Substitutions in a nanobody directed at a Thermomonosporaceae anti-anti-sigma factor

Target, an anti-anti-sigma factor from Thermomonosporaceae: MTVWRITDGEGGLDSGARAAAPRYDIVEHDTALLRIAAASASPRLQMSGEIDVSNAPDVGNALHAAQARMPGDLHVDLTAVEFVDVAGLRAFTKAARDLDEHGRLLVLHAVSPHIDRLFAMIGWHTSPGLQIHCRPRR

Starting nanobody, numbered sequentially along the chain: EVQLVESGGGLVQAGGSLGLSCSASGLISRIKSTGWYRQAPGKQREFVARIYSDGSIKYADTVKGRFTISRDNAKNTVYLQMNSLKPEDTAVYYCSSVLYSAPRYWGQGTLVTVSS

Computed backbone of the complex, before any changes:
């Protein structure tokens, strides 16, 4: 997994060494369907599983808690998320809008091509404060 | 890749005005928004103002009514006009551009010092 650098002007450790992976030491949500973990030392979250109407509020709450805990752009690793319904997409766009009010971004990393296409089909890929980084194709 | 260069910083007396510029070069057609941030010694970097590609604008509450952001598309330059300056506005001012699908870019910063 590629470690994303902090975008608030703090330099990464790119000079001749690989950046250390974030430690996701806060468990915000942990069910059979969805796990959400946050880093205590940086504004980052990792999600795995499926996001739907049953857990979209938990996604929103985790994003809000992370926003309140740390300054700067908020980064979400979606490597292990293959499904998001409209309620989940809305949770992300709402969080992005909230962050945008303070000049901050919600940055979604490793978004599957399917989820990226869903954002585009409903026109939410251009939402204020939202930035989507799609997974590489093979 | 986008490169951003700030200019216009300097020393100004309280109550005075100063204009900052941010010139962009490189893959500028992909820029979603360009904004100004500032960092005073010992403080976290804070948002000042942003202008989006569609022309919409946002300001931080602390600068509304005093600062104006604008853009000259022909020169690929974003401006920050700062009026009614206070010593609390003393900071290094940074320009930042947000793209749709790439990490955000930052300039090197320009120092603004507001003396009493």
């Amino acid at each position: 997994m590629t470690v994303w650098r902090i975008t608030d002007g703090e330099g990464g450790l790119d000079s001749g060494a690989r950046a250390a992976a974030p430690r996701y030491d806060i468990v915000e949500h942990d069910t059979a369907l969805l796990r959400i973990a946050a880093a205590s030392a940086s504004p980052r979250l990792q999600m795995s599983g499926e996001i739907d109407v049953s857990n979209a509020p938990d996604v929103g709450n985790a994003l809000h808690a992370a926003q309140a805990r740390m300054p700067g752009d908020l980064h979400v690793d979606l490597t292990a998320v293959e499904f998001v319904d409209v309620a989940g997409l809305r949770a992300f766009t709402k969080a992005a809008r909230d962050l945008d009010e303070h000049g901050r971004l919600l940055v979604l990393h490793a978004v599957s091509p399917h989820i990226d296409r869903l954002f585009a089909m409903i026109g939410w890929h251009t939402s204020p404060g939202l930035q989507i980084h799609c997974r590489p194709r093979r | 890749e986008v490169q951003l260069v700030e200019s216009g910083g300097g020393l100004v007396q309280a109550g005075g005005s100063l204009g900052l510029s941010c010139s962009a070069s490189g893959l500028i057609s992909r820029i979603k928004s360009t904004g100004w941030y500032r960092q005073a010694p010992g403080k976290q970097r804070e948002f000042v103002a942003r202008i989006y590609s569609d022309g919409s604008i946002k300001y931080a509450d602390t600068v509304k009514g005093r600062f104006t952001i604008s853009r000259d598309n022909a020169k690929n330059t974003v401006y920050l006009q700062m009026n009614s300056l206070k010593p609390e506005d003393t900071a290094v001012y940074y320009c930042s551009s947000v793209l749709y699908s790439a990490p955000r870019y930052w300039g090197q910063g320009t120092l603004v010092t507001v003396s009493s």

All structures were computed, and the effects on binding are estimates that have not been tested experimentally.

Step 1. K32Q+R104K was a predicted loss for binding relative to the starting design. Binder K32 had hydrogen-bonded to the backbone of target S127 and L130. Binder R104 had formed a salt bridge with target D73, bonded to the G103 backbone and rested against L105. The variant could not be placed reliably, and neither substitution could be blamed separately.

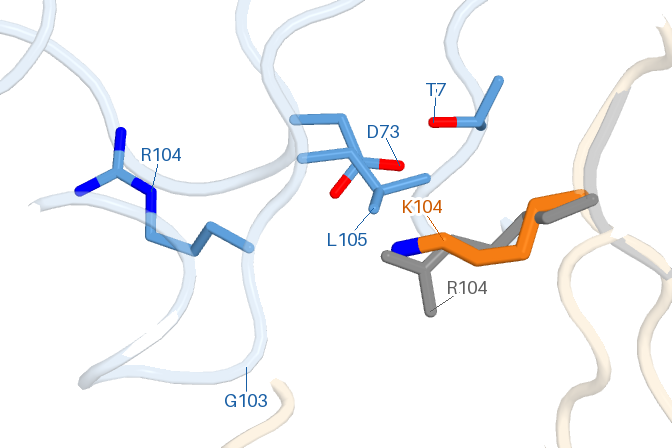
R104K overlaid on the earlier pose near target D73, G103 and L105, with the old side chain gray, the new one orange and target residues blue. In every panel, a dashed line is a polar contact in that particular model; the discussion ignores those that don't recur across predictions.

Step 2. S101R was predicted to make the binder more potent and was carried forward. In CDR3, the serine had only grazed target Q131, I132 and H133. The longer, positively charged arginine reached target D116 and formed a salt bridge, the likely source of the gain.

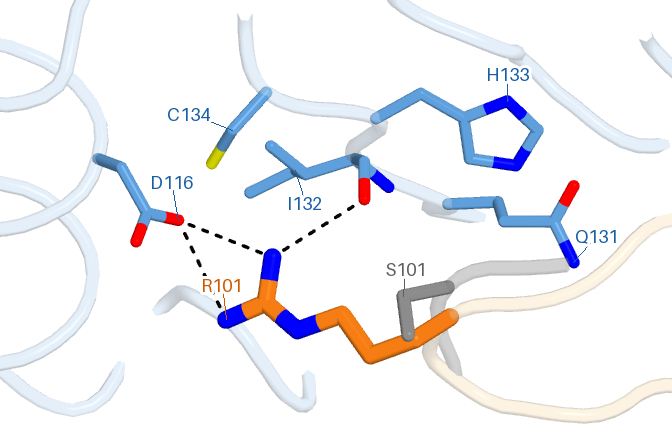
S101R with target D116 and Q131 to C134.

Step 3. K32M+A102R, set against the running best, was computed to be about equivalent and was not kept. Methionine, which lacks lysine's donor group, lost the bonds to target S127 and L130, and binder residue 102 lost its backbone bond to target Q131. The pose shifted, separating binder Y100 from target T126. New packing of binder V98 against target Q131 may have partly compensated.

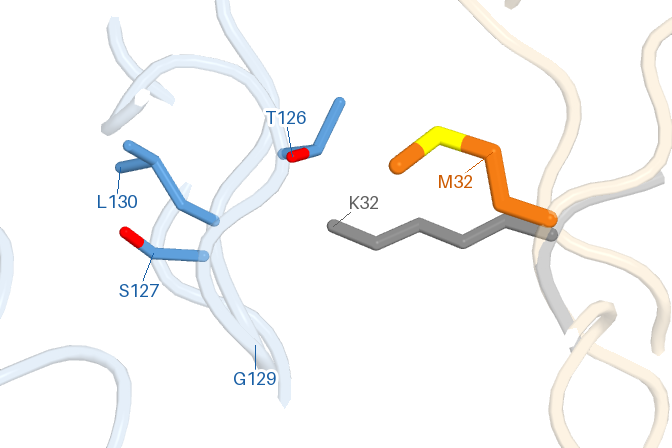
K32M with target T126, S127, G129 and L130.

Step 4. R50Q+Y52V+Y100V within the binding region disfavored modeled binding. Binder R50 and Y52 had both engaged target D100, through a salt bridge and a hydrogen bond, while binder Y100 had lain against target T126. No dependable pose emerged. Removing both partners of the carboxylate was a plausible cause, although Y100V may have contributed.

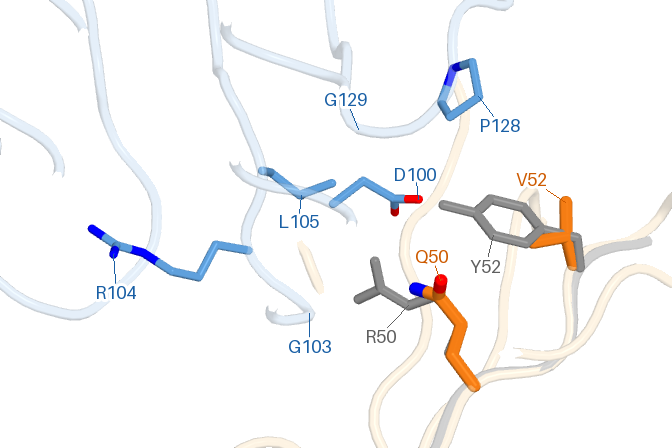
R50Q+Y52V overlaid on the earlier pose near target D100, G103 and P128.

Step 5. Y52R+R101G counted as roughly neutral for predicted binding and was not retained. Binder R52 replaced a hydrogen bond to target D100 with a salt bridge and also met P128. Binder G101 gave up the bridge to target D116, and binder Y100 left target T126 as the pose moved. One charge pair appeared to have been traded for another.

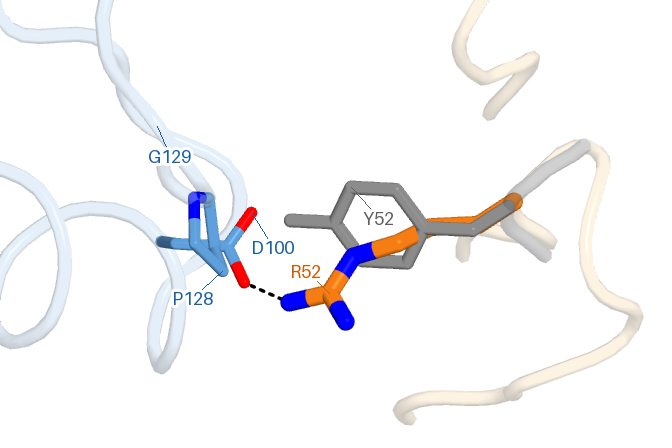
Y52R with target D100, P128 and G129.

Step 6. R50K+K58N+L99T was expected to leave the binder less potent than the running best. Binder K50 still paired with target D100, and T99 kept the backbone bond to target Q131, but uncharged N58 lost the salt bridge to target E101. Framework contacts also rearranged in a shifted pose. The missing bridge was one possible cause.

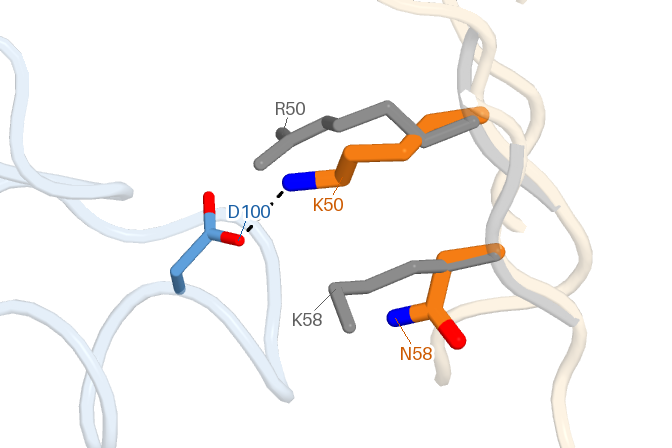
R50K+K58N near target D100, with the old binder overlaid on the new pose.

Step 7. K32Y+S33E+K58R versus the running best was predicted to be far weaker. The substitutions replaced the lysines that had engaged target S127, L130 and E101, and the variant had no trustworthy placement. Binder S33 had made no stable contact, but a glutamate there may have been repelled by the acidic patch around target D100.

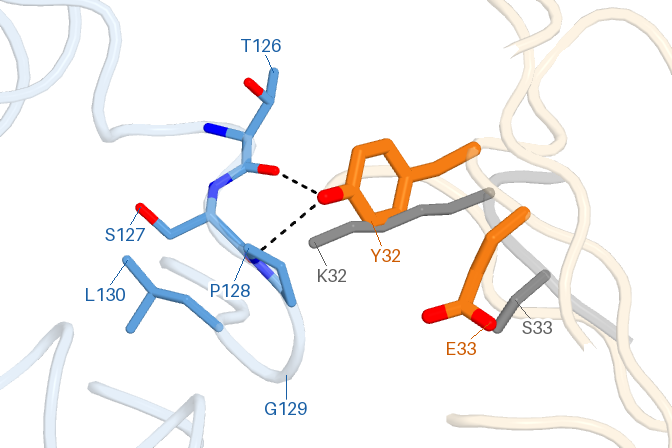
K32Y+S33E with target T126 to L130.

Step 8. L99F in CDR3 had an essentially neutral influence on computed binding and was not adopted. Both residues hydrogen-bonded to target Q131 through their backbone, which probably explained why exchanging one hydrophobic side chain for another mattered little.

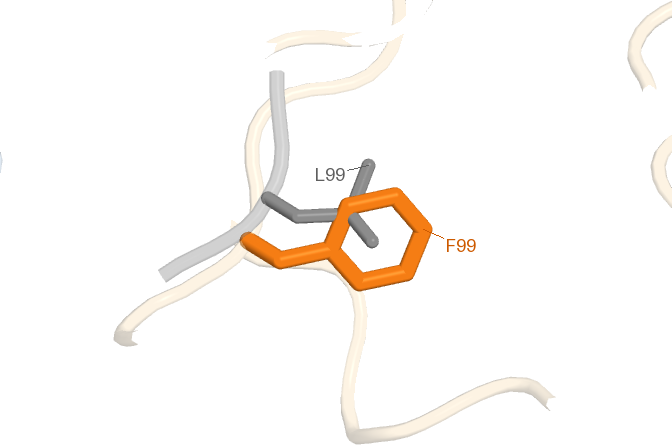
L99F, with no target residue near enough to be drawn.

Step 9. P103R+R104H rated as a large predicted loss. Binder P103 had lacked a stable contact, whereas binder R104 had engaged target D73, G103 and L105. The variant's pose was uncertain. Histidine, shorter and mostly uncharged, was probably a poor replacement for arginine, though removing the proline could also have altered the loop.

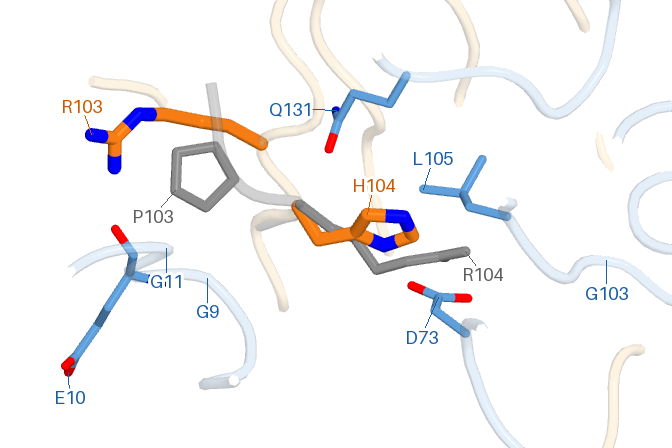
P103R+R104H overlaid on the earlier pose near target D73, G103, L105 and Q131.

Step 10. R50K+A102R rendered the binder more potent in the prediction and became the running best. Binder K50 kept the salt bridge to target D100 and added a bond to that residue's backbone, while giving up packing against target G103. Binder R102 preserved the backbone bond to target Q131. The added bond may have helped, but neither substitution was tested alone.

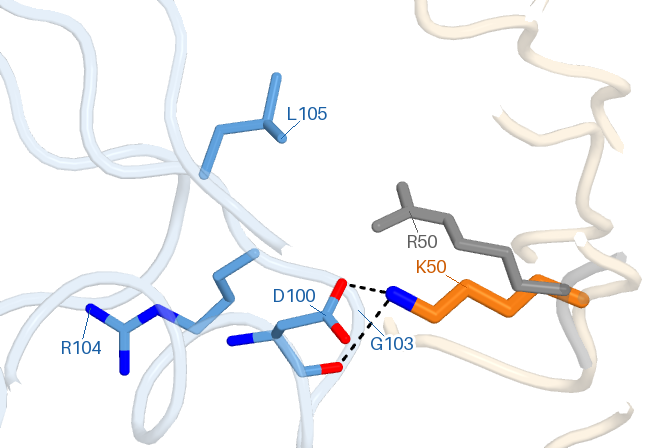
R50K with target D100 and G103 to L105.

Step 11. L99V+P103G, compared with the running best, was modeled as stronger and was kept. Binder V99 retained the backbone bond to target Q131, and the glycine, like the proline, only brushed the target. In a shifted pose, target Q131 gained contacts with binder K32 and V98 and lost its bond to R102. A more flexible CDR3 may have allowed this adjustment.

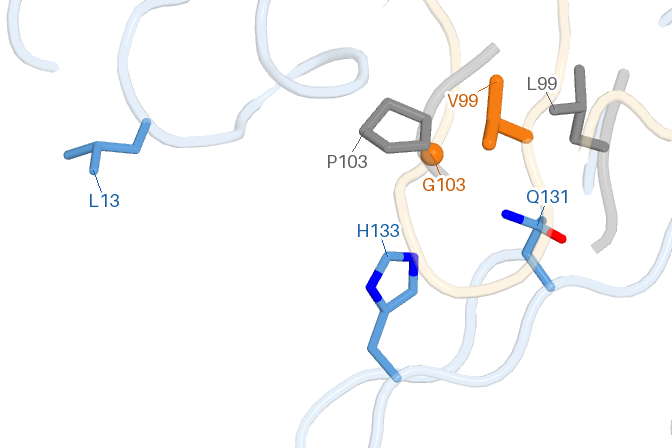
L99V+P103G with target L13, Q131 and H133.

Step 12. S33Y+R101S in the binding loops strongly disfavored predicted binding. Binder S33 had made no lasting contact, but R101 had paired with target D116 and bonded to the I132 backbone. No reliable complex was obtained. Because R101S reversed step 2, it was the likelier cause.

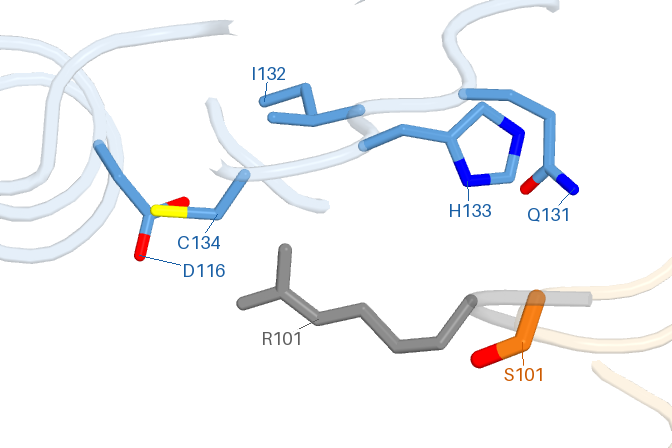
R101S with target D116 and Q131 to C134.

Step 13. K50S+R101H amounted to a heavy loss in computed binding. Binder S50 no longer held target D100, and H101 merely skimmed target Q131 and H133 instead of pairing with D116. The pose shifted, and new contacts from binder K32 and Y37 apparently could not offset the missing salt bridges.

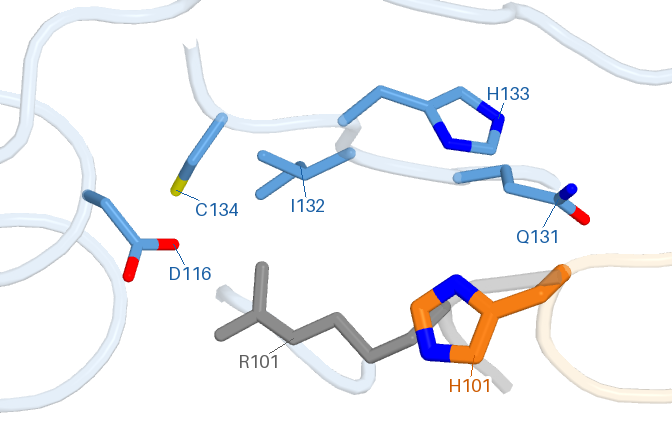
R101H with target D116 and Q131 to C134.

Step 14. K58Y+Y100S was predicted to make the binder far less potent. Binder K58 had formed a salt bridge with target E101, while Y100 had only lightly touched target H125 and Q131. The variant could not be positioned with confidence. Loss of the charge, the aromatic bulk in CDR3 or both may have been responsible.

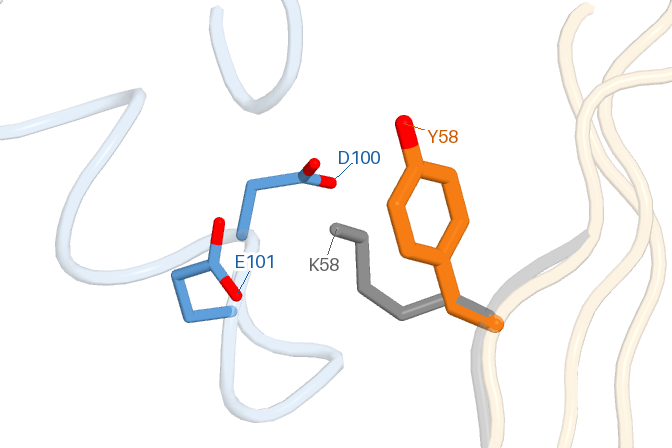
K58Y overlaid on the earlier pose near target D100 and E101.

Step 15. S33Y+K50R+V99F against the running best was computed to be stronger and was carried forward. Unlike the serine, binder Y33 reached the target, bonding to D100 and the G129 backbone and lying against P128. Binder R50 kept the bridge to target D100 and also met P128, while F99 preserved the bond to target Q131. The pose shifted, bringing binder K32 against target H125 to S127. The tyrosine's ring and hydroxyl seemed suited to this mixed surface, although its contribution was not isolated.

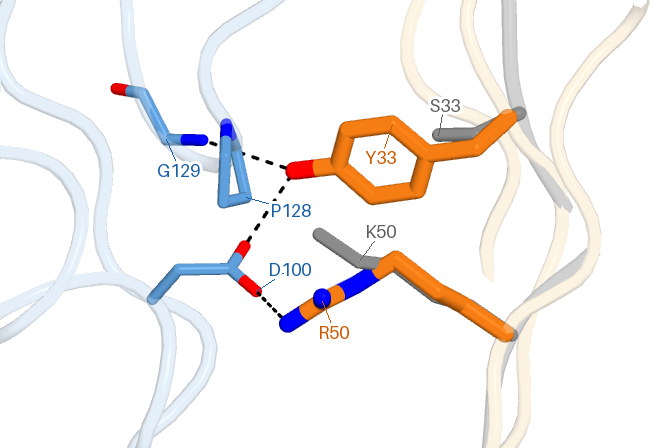
S33Y+K50R near target D100, P128 and G129, with the old binder overlaid on the new pose.

Step 16. R50T+F99A at the interface sharply disfavored modeled binding. The short, neutral threonine lost arginine's contacts with target D100 and P128, and binder K32 released target H125 to S127. Binder A99 still made the backbone bond to target Q131, which pointed toward R50T without excluding a structural role for the larger side chain at 99.

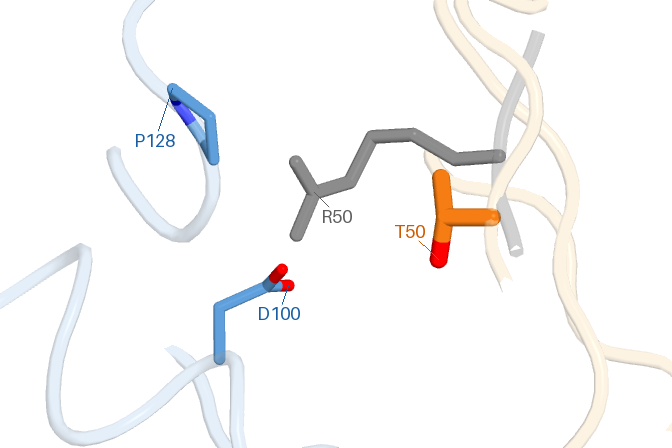
R50T with target D100 and P128.

Step 17. F99V+Y100K was a large setback for predicted binding. Binder V99 kept the bond to target Q131, but K100 lacked the tyrosine's packing against target H125 and T126, and binder K32 lost its contacts with target T126 and S127. Valine had been accommodated in step 11, so loss of the aromatic ring was the more probable cause.

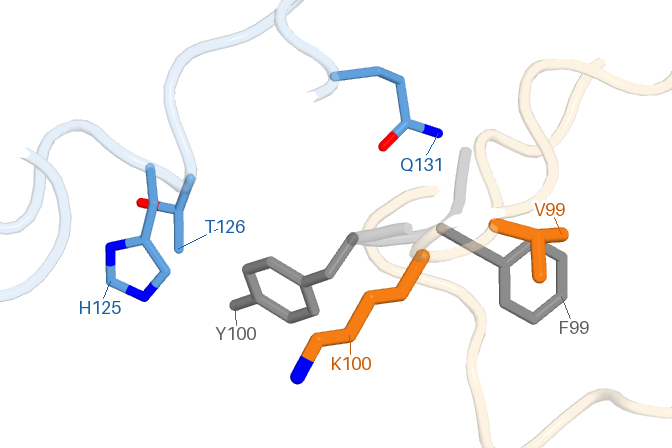
F99V+Y100K with target H125, T126 and Q131.

The best design overall came from step 15. It carried S33Y+L99F+S101R+A102R+P103G, with position 50 restored to arginine, had a confidently modeled interface and was predicted to bind far better than the starting nanobody.

Final sequence: EVQLVESGGGLVQAGGSLGLSCSASGLISRIKYTGWYRQAPGKQREFVARIYSDGSIKYADTVKGRFTISRDNAKNTVYLQMNSLKPEDTAVYYCSSVFYRRGRYWGQGTLVTVSS

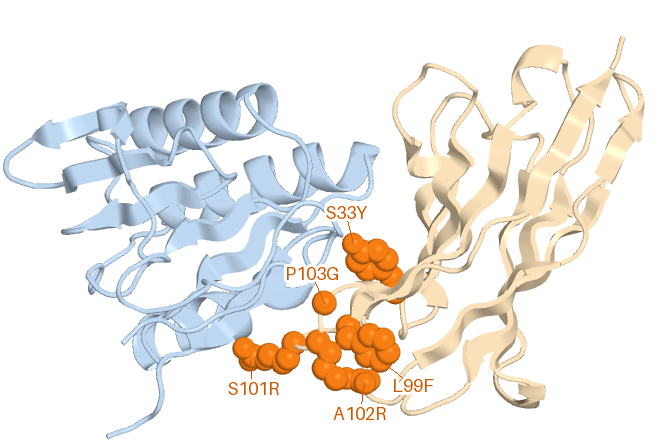
The whole final complex, with the target pale blue, the binder pale orange and side chains that differ from the start as orange spheres.

Taken together, the predictions favored positive side chains facing the target's acidic residues: arginine at binder 101 for target D116, and arginine or lysine at binder 50 for target D100. They also favored keeping binder R104, which paired initially with target D73 and finally with D100. Tyrosines at binder 33 and 100 supplied packing against target P128 and against H125 and T126, respectively. Binder K32 bonded to the target backbone in the same stretch, and framework residues Y37, Q44, R45, F47 and W106 covered target D100 to G103. Binder positions 99 and 103 held target Q131 through their backbones, with leucine, valine or phenylalanine accommodated at 99 and glycine at 103.

Although the evidence came mostly from combined substitutions, the predictions argued against neutral residues at binder 50, replacement of binder Y100 or R104, and removal of binder R101 without a compensating contact. Variants replacing binder K58 also fared poorly while it paired with target E101, a contact absent from the final pose.